# Reading a nanobody interface on a SPOR domain protein

The surface this nanobody covers combines a helical face, bearing isoleucine, methionine and lysine side chains, with neighbouring strands and loops. It belongs to a SPOR domain-containing protein from Tenacibaculum. All structures and binding outcomes described here are computed predictions, not measurements.

Target sequence: MHLYCKNLFCLALLLTGFLYSFSQSNYTDNEKINSLLEKKREYNKNNETIYKIQLYNGNEKIARTIKQNYMMKFQGIPKLKYEAPEWKVHVGEYYSKIEADRSLNKIKEKFTGAIVIRFRK

Starting nanobody sequence: EVQLVESGGGLVQAGGSLRLFCAASGFTVGSYNMAWLRQAPGKRREWVADISRSGKTDYADSVKDRFTISRDNAKNTVSLQMNSLKPEDTAIYFCAREELIPNLSTGELKNLIAYWGQGTQVTVSS

Here is the predicted structure of the unmutated complex.
Amino acid sequence: MHLYCKNLFCLALLLTGFLYSFSQSNYTDNEKINSLLEKKREYNKNNETIYKIQLYNGNEKIARTIKQNYMMKFQGIPKLKYEAPEWKVHVGEYYSKIEADRSLNKIKEKFTGAIVIRFRK
Amino acid sequence: EVQLVESGGGLVQAGGSLRLFCAASGFTVGSYNMAWLRQAPGKRREWVADISRSGKTDYADSVKDRFTISRDNAKNTVSLQMNSLKPEDTAIYFCAREELIPNLSTGELKNLIAYWGQGTQVTVSS
Repeated sequence: MHLYCKNLFCLALLLTGFLYSFSQSNYTDNEKINSLLEKKREYNKNNETIYKIQLYNGNEKIARTIKQNYMMKFQGIPKLKYEAPEWKVHVGEYYSKIEADRSLNKIKEKFTGAIVIRFRK
Repeated sequence: EVQLVESGGGLVQAGGSLRLFCAASGFTVGSYNMAWLRQAPGKRREWVADISRSGKTDYADSVKDRFTISRDNAKNTVSLQMNSLKPEDTAIYFCAREELIPNLSTGELKNLIAYWGQGTQVTVSS
């Protein structure tokens, strides 16, 4: 009659505690991450750091075609900017890289060469 | 000469179905990504669906699960089956071909809608 059933209980409790602690850590980390993103967004806005998505960089005819194509598939209106000798196509205005990257993920499904560009005044 | 001729448009009641056809000439539809666009009164032209060279399909959220794009390489045609039609589907529908256009800075090729036909009118009444 000396089976340590209590040892099995203690092992189960340790495993339960480990899983609970792991779950609480993940929840707490997610809240901290969201709070840090909000603070970074506010800092960048106050320091005029802006992220945009560049759809294209090259000749004028292709730049205008890309703008037209974007407007067929997405909301928003890309802007053409001439920076000699090339034309650039930019869309969006984001105050954190994470927000820009989230939008880029959708845009890359149709514009695989799109990238996030950082601007600073 | 590249031509795209759309057909099969017309007047249909809400909840009804229509099938559009696009006859292509001057190229092989299987060699390009093909698309359907539409333009409703007072709105800009919008993408509806596409089919890649490999046959992979994609749809705008507004038509997903109601519309089906397909391709017949033997007839050199593209089709759009439109089911459960709604009044907001009223538009001129265009068949389009994507072009591979190089990005001069990176050398990456981009598939862009660069050519479409004259369109076929679809009118959905309530």

Numbering runs sequentially along each chain and follows no antibody scheme. In the starting model, the binder's framework rests against target M71, M72 and K73, its CDR2 pairs with target K110, and its CDR3 reaches from the helical face to target Y56 and T112. The binder has a K110 of its own. Each mutant is made from, and compared with, the current lead, which at first is the starting design.

## E108→N/I113→N

What happens when two CDR3 residues both become asparagine? E108→N/I113→N scores far below the current lead. Binder E108 hydrogen-bonds to target T112 and the G113 backbone, while binder I113 lies against target M72 and bonds through its backbone to target N69. The mutant cannot be placed reliably on the target, and the effects of the two edits cannot be separated.

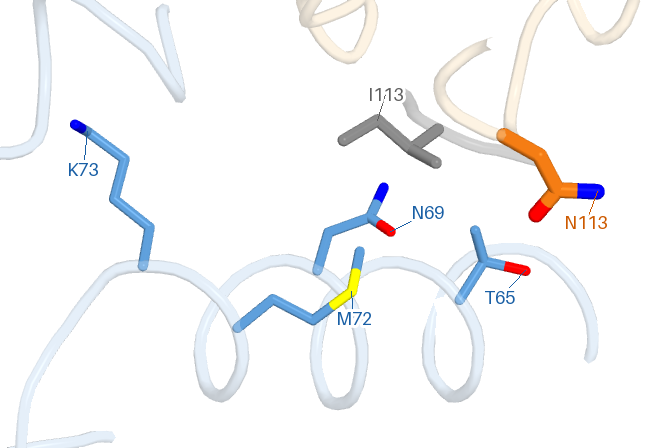
I113→N is shown with the old side chain in gray, the new one in orange, and target T65, N69, M72 and K73 in blue. These views use one predicted model apiece and draw its polar contacts as dashes; the description keeps to bonds found in a majority of the models.

## S54→D/N103→D

How does the binder respond to added aspartates in CDR2 and CDR3? The predicted effect of S54→D/N103→D is positive, and this mutant becomes the current lead. Binder position 54 has no lasting contact before or after, and D103 only grazes target Y56, which N103 packs against. Binder E108 also loses its bond to target G113, and binder W116 its contact with target M72. These contacts do not explain the gain.

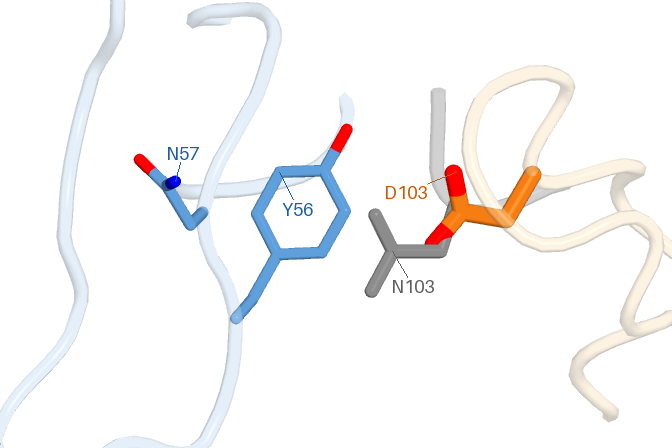
N103→D appears beside target Y56 and N57.

## L112→P

What does a proline do late in CDR3? L112→P scores far below the current lead. The leucine nestles against target T65, I66 and N69 on the helical face, whereas the mutant has no dependable bound arrangement. Proline has less reach and restricts the backbone, and either change could unseat the loop.

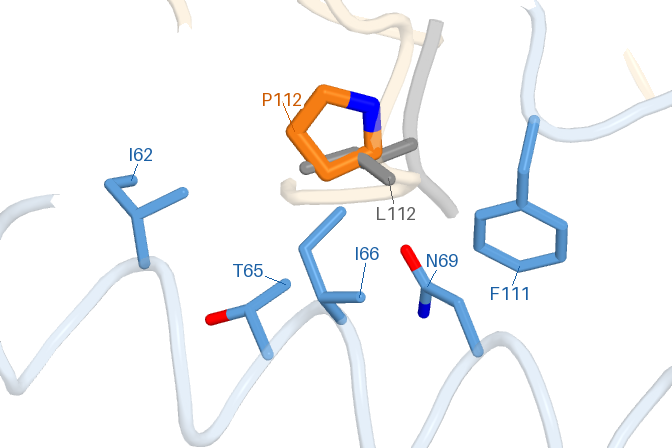
L112→P is drawn with target I62, T65, I66, N69 and F111.

## I113→F

How does an aromatic ring compare with isoleucine? I113→F has a strongly negative predicted effect. The isoleucine touches target M72 and its backbone bonds to target N69, but with phenylalanine the complex is too uncertain to read. Hydrophobic character alone appears insufficient here.

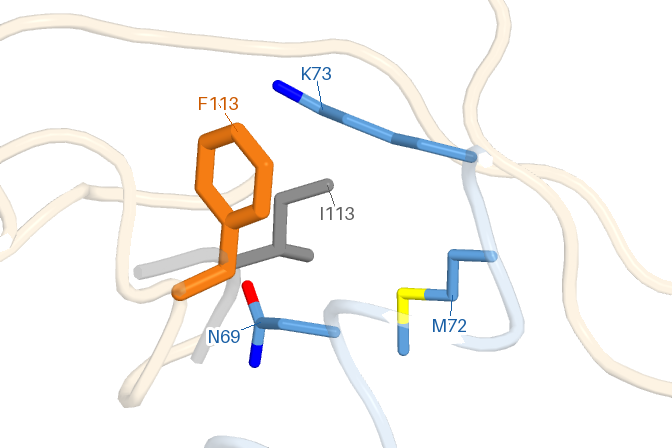
I113→F is shown near target N69, M72 and K73.

## D103→I/L112→Q

What if one CDR3 site turns nonpolar and another polar? D103→I/L112→Q scores far below the current lead. Binder D103 only brushes target Y56, while L112 sits against target T65, I66 and N69. The mutant yields no trustworthy placement. A polar amide may suit that helical patch poorly, though either edit could be responsible.

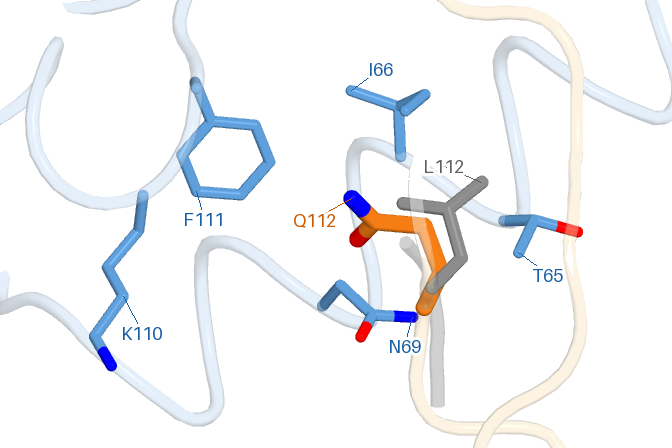
L112→Q appears with target T65, I66, N69, K110 and F111.

## I101→V

What follows from trimming one carbon off a CDR3 side chain? I101→V scores above the current lead and replaces it. Valine keeps the isoleucine's contact with target I62. Further along the loop, binder D103 gains a hydrogen bond to the backbone of target N57, and binder L104 both packs against N57 and pairs with it backbone to backbone. Binder L112 loses contact with target N69. The smaller side chain may let the loop settle against the target strand.

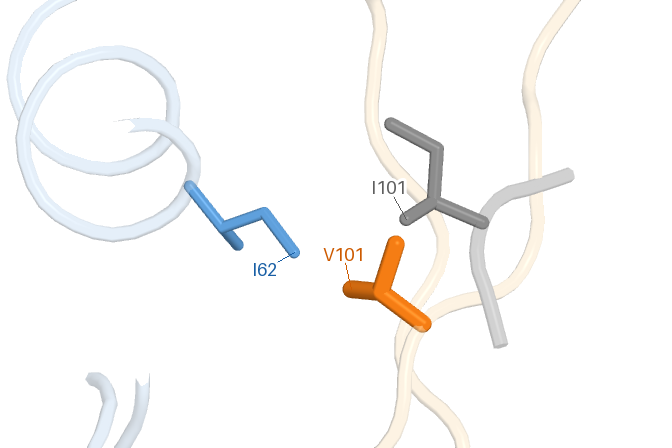
I101→V is drawn next to target I62.

## I113→Q

How does glutamine fare near the end of CDR3? For I113→Q, the predicted effect is large and negative. In the current lead, the isoleucine's steady contact is a backbone hydrogen bond to target N69. Glutamine has the same backbone atoms, yet no reliable complex emerges, which suggests that the side chain helps position them.

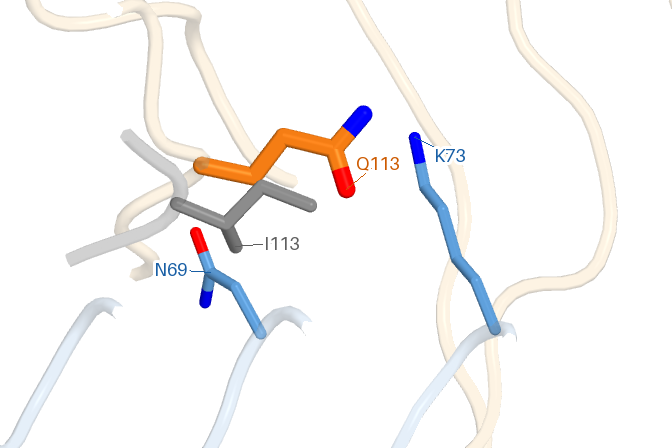
I113→Q is shown with target N69 and K73.

## N33→P

What does a proline do in CDR1? N33→P scores about level with the current lead and is not carried forward. Neither asparagine nor proline holds a contact with the target, consistent with a position outside the interface.

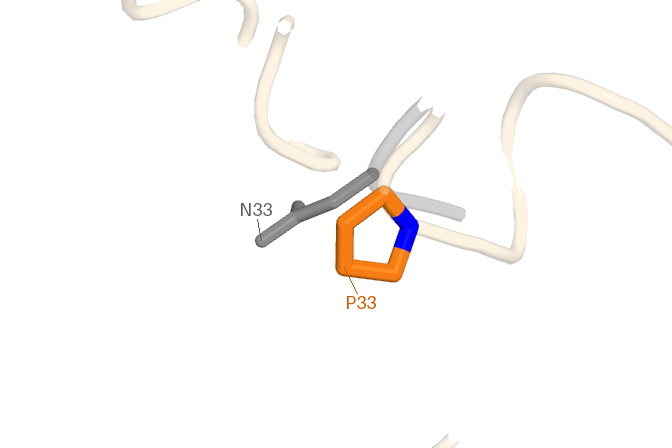
N33→P appears alone, with no target residue near enough to draw.

## I113→S

What happens when isoleucine gives way to a small polar residue? I113→S scores far below the current lead. The binder's placement becomes uncertain, so the backbone bond to target N69 can no longer be assessed. Serine probably lacks the shape that supports this end of CDR3.

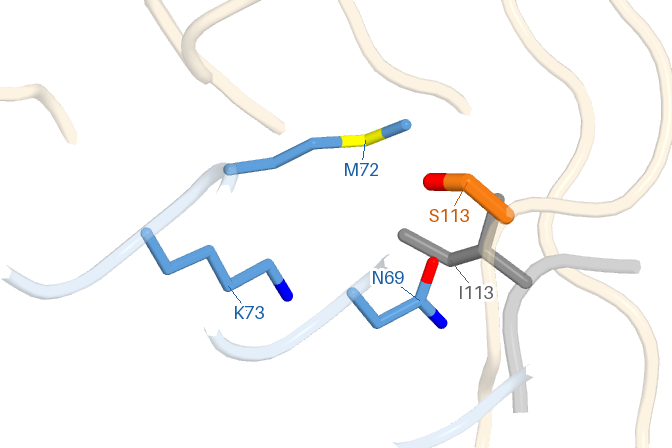
I113→S is drawn beside target N69, M72 and K73.

## D103→G/K110→I

What comes of removing two opposite charges from CDR3? The predicted effect of D103→G/K110→I is roughly neutral, and the current lead stays. Binder D103 packs against target Y56 and bonds to the N57 backbone, whereas glycine only skims Y56. Binder K110 contacts Y56 and bonds to the backbones of target L55 and T112, whereas isoleucine lightly touches target Y56, I66 and F111. The bonds from binder L104 to target N57 and from binder S105 to target Q54 also disappear. An even result could mean two harmless edits or two that cancel.

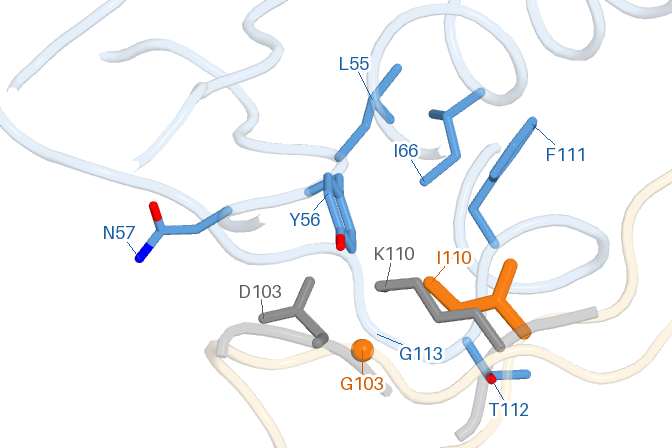
D103→G and K110→I are shown among target L55, Y56, N57, I66, F111, T112 and G113.

## D103→S

How does a hydroxyl compare with the carboxylate? D103→S scores below the current lead. Serine makes only glancing contact with target Y56 and N57 and lacks aspartate's bond to the N57 backbone. Binder L104 leaves target N57 and E86 for target N59. Binder E108 gains a bond to target T112, but this apparently does not make up for the lost strand pairing.

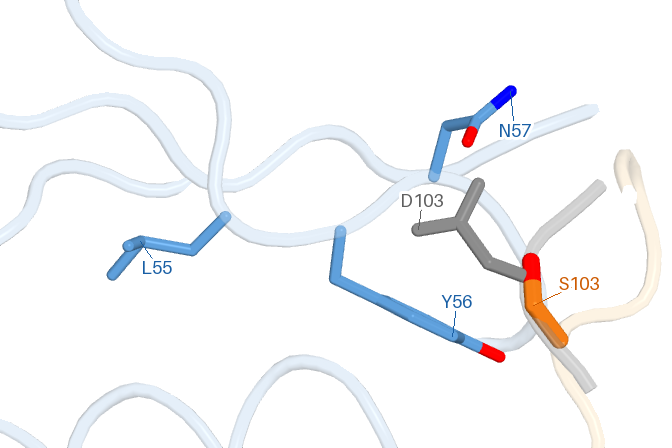
D103→S appears with target L55, Y56 and N57.

## L112→S

What is the effect of exchanging leucine for serine? L112→S scores far below the current lead. Leucine now covers target I62, T65 and I66, and without it the binder finds no convincing position. Together with the proline and glutamine mutants, this suggests that the patch favors a sizeable nonpolar partner.

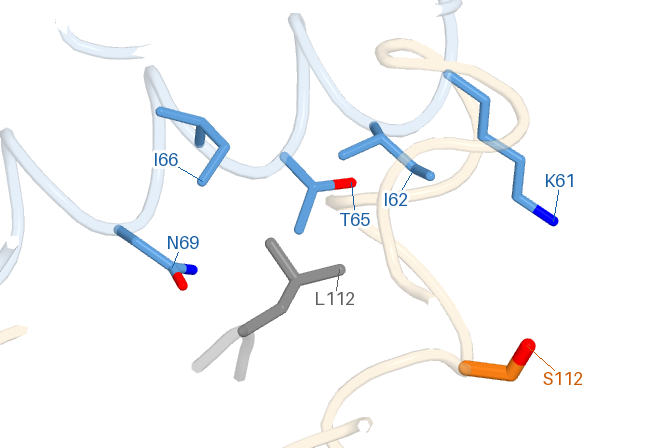
L112→S is laid onto the current lead's pose, beside target K61, I62, T65, I66 and N69.

## I113→L

What happens when isoleucine is swapped for its isomer? The predicted effect of I113→L is strongly negative. The current lead bonds to target N69 through this residue's backbone, while the mutant gives no interpretable interface. Leucine matches isoleucine in size but branches one carbon further out. A need for isoleucine's particular shape would fit every replacement tried here.

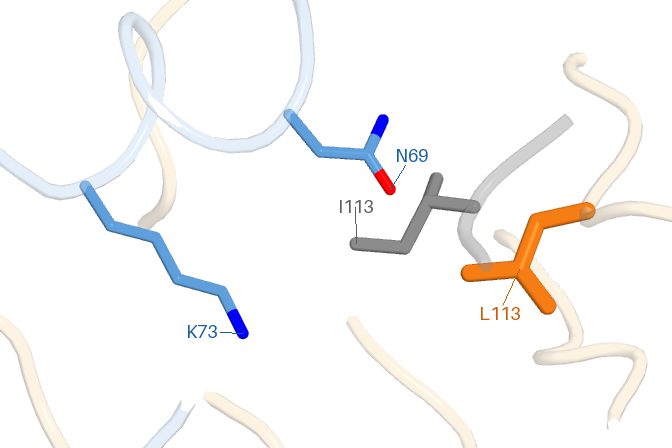
I113→L is overlaid on the current lead's pose, with target N69 and K73.

## D103→N

How does the starting asparagine fare in the present loop? D103→N scores far below the current lead. Aspartate engages target Y56 and the N57 backbone, but asparagine bonds to the backbone of target G113 instead. Binder L104 loses its N57 pairing and its contact with target E86, and binder S105 loses its bond to target Q54. Since binder D54 is unchanged, this mutant shows that D103 matters in its own right, at least alongside V101.

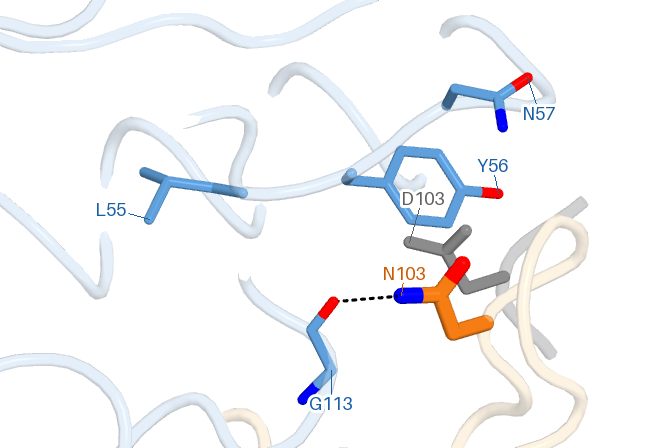
D103→N is drawn with target L55, Y56, N57 and G113.

## D50→Y

What does tyrosine do in place of a CDR2 aspartate? D50→Y has a large negative predicted effect. Binder D50 forms a salt bridge with target K110, and the mutant cannot be positioned with any certainty. The lost charge, the added bulk or both may be the cause.

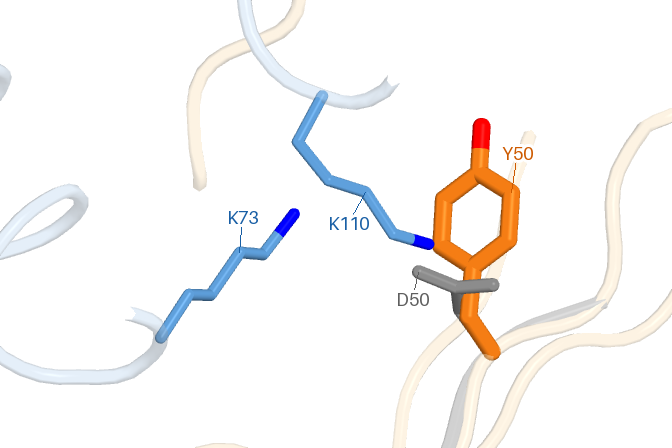
D50→Y is superimposed on the current lead's pose, near target K73 and K110.

## D103→T

How does a branched hydroxyl side chain compare with aspartate? D103→T scores far below the current lead. Threonine still lies against target Y56 but makes no bond to the N57 backbone, and binder L104 again parts from target N57 and E86. Contact with Y56 thus seems to matter less at this position than holding the loop to the strand.

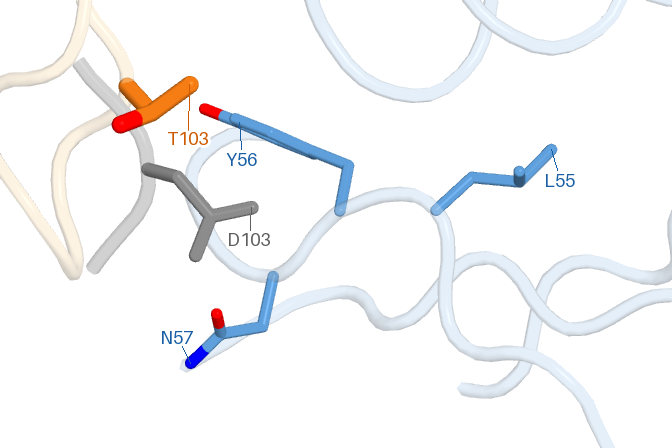
D103→T is shown beside target L55, Y56 and N57.

## K110→I

What happens when the binder's lysine becomes isoleucine while D103 stays? K110→I scores above the current lead and takes its place. The lysine's bonds to the backbones of target L55 and T112 go, and isoleucine packs against target Y56 and I66. Binder L109 gains a backbone bond to target T112 and binder E108 meets target G113, although D103 no longer packs against Y56, nor binder S105 against target N57. A nonpolar side chain plausibly suits the aromatic and aliphatic neighbours better. The result also suggests that glycine offsets this gain in D103→G/K110→I.

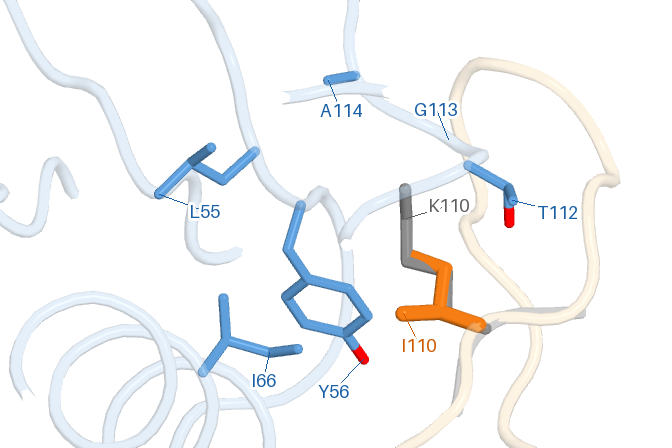
K110→I appears with target L55, Y56, I66, T112, G113 and A114.

## S54→D/I101→V/N103→D/K110→I

The best design of the series carries these four edits. It scores far above the start, and its interface is predicted with confidence.

Final sequence: EVQLVESGGGLVQAGGSLRLFCAASGFTVGSYNMAWLRQAPGKRREWVADISRDGKTDYADSVKDRFTISRDNAKNTVSLQMNSLKPEDTAIYFCAREELVPDLSTGELINLIAYWGQGTQVTVSS

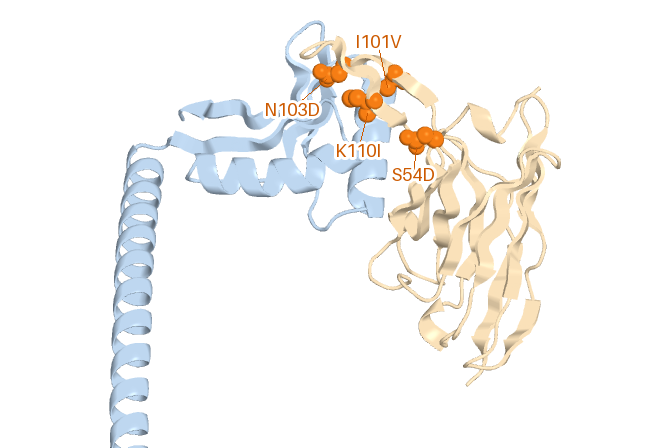
The whole final complex shows the target in pale blue and the binder in pale orange, with the side chains that differ from the start as orange spheres.

## What this target wants from a binder

On the helical face, the predictions favor aliphatic side chains of particular shapes: binder V101 against target I62, L112 across target I62, T65 and I66, and I110 against target Y56 and I66. Binder I113 bonds through its backbone to target N69 and joins framework L37, R45 and W47 around target M72, though no mutant tests those framework residues.

Acidic side chains are favored at two sites. Binder D50 and D58 form salt bridges with target K110, and binder D103 bonds to the backbone of target N57, where it appears to support the pairing made by binder L104. Binder positions 33 and 54 make no steady contact, and D54 has no demonstrated benefit of its own.

The predictions argue against replacing binder I113, even with leucine, against proline or polar residues at 112, and against tyrosine at 50. At 103 they favor aspartate over serine, threonine and even the similarly shaped asparagine.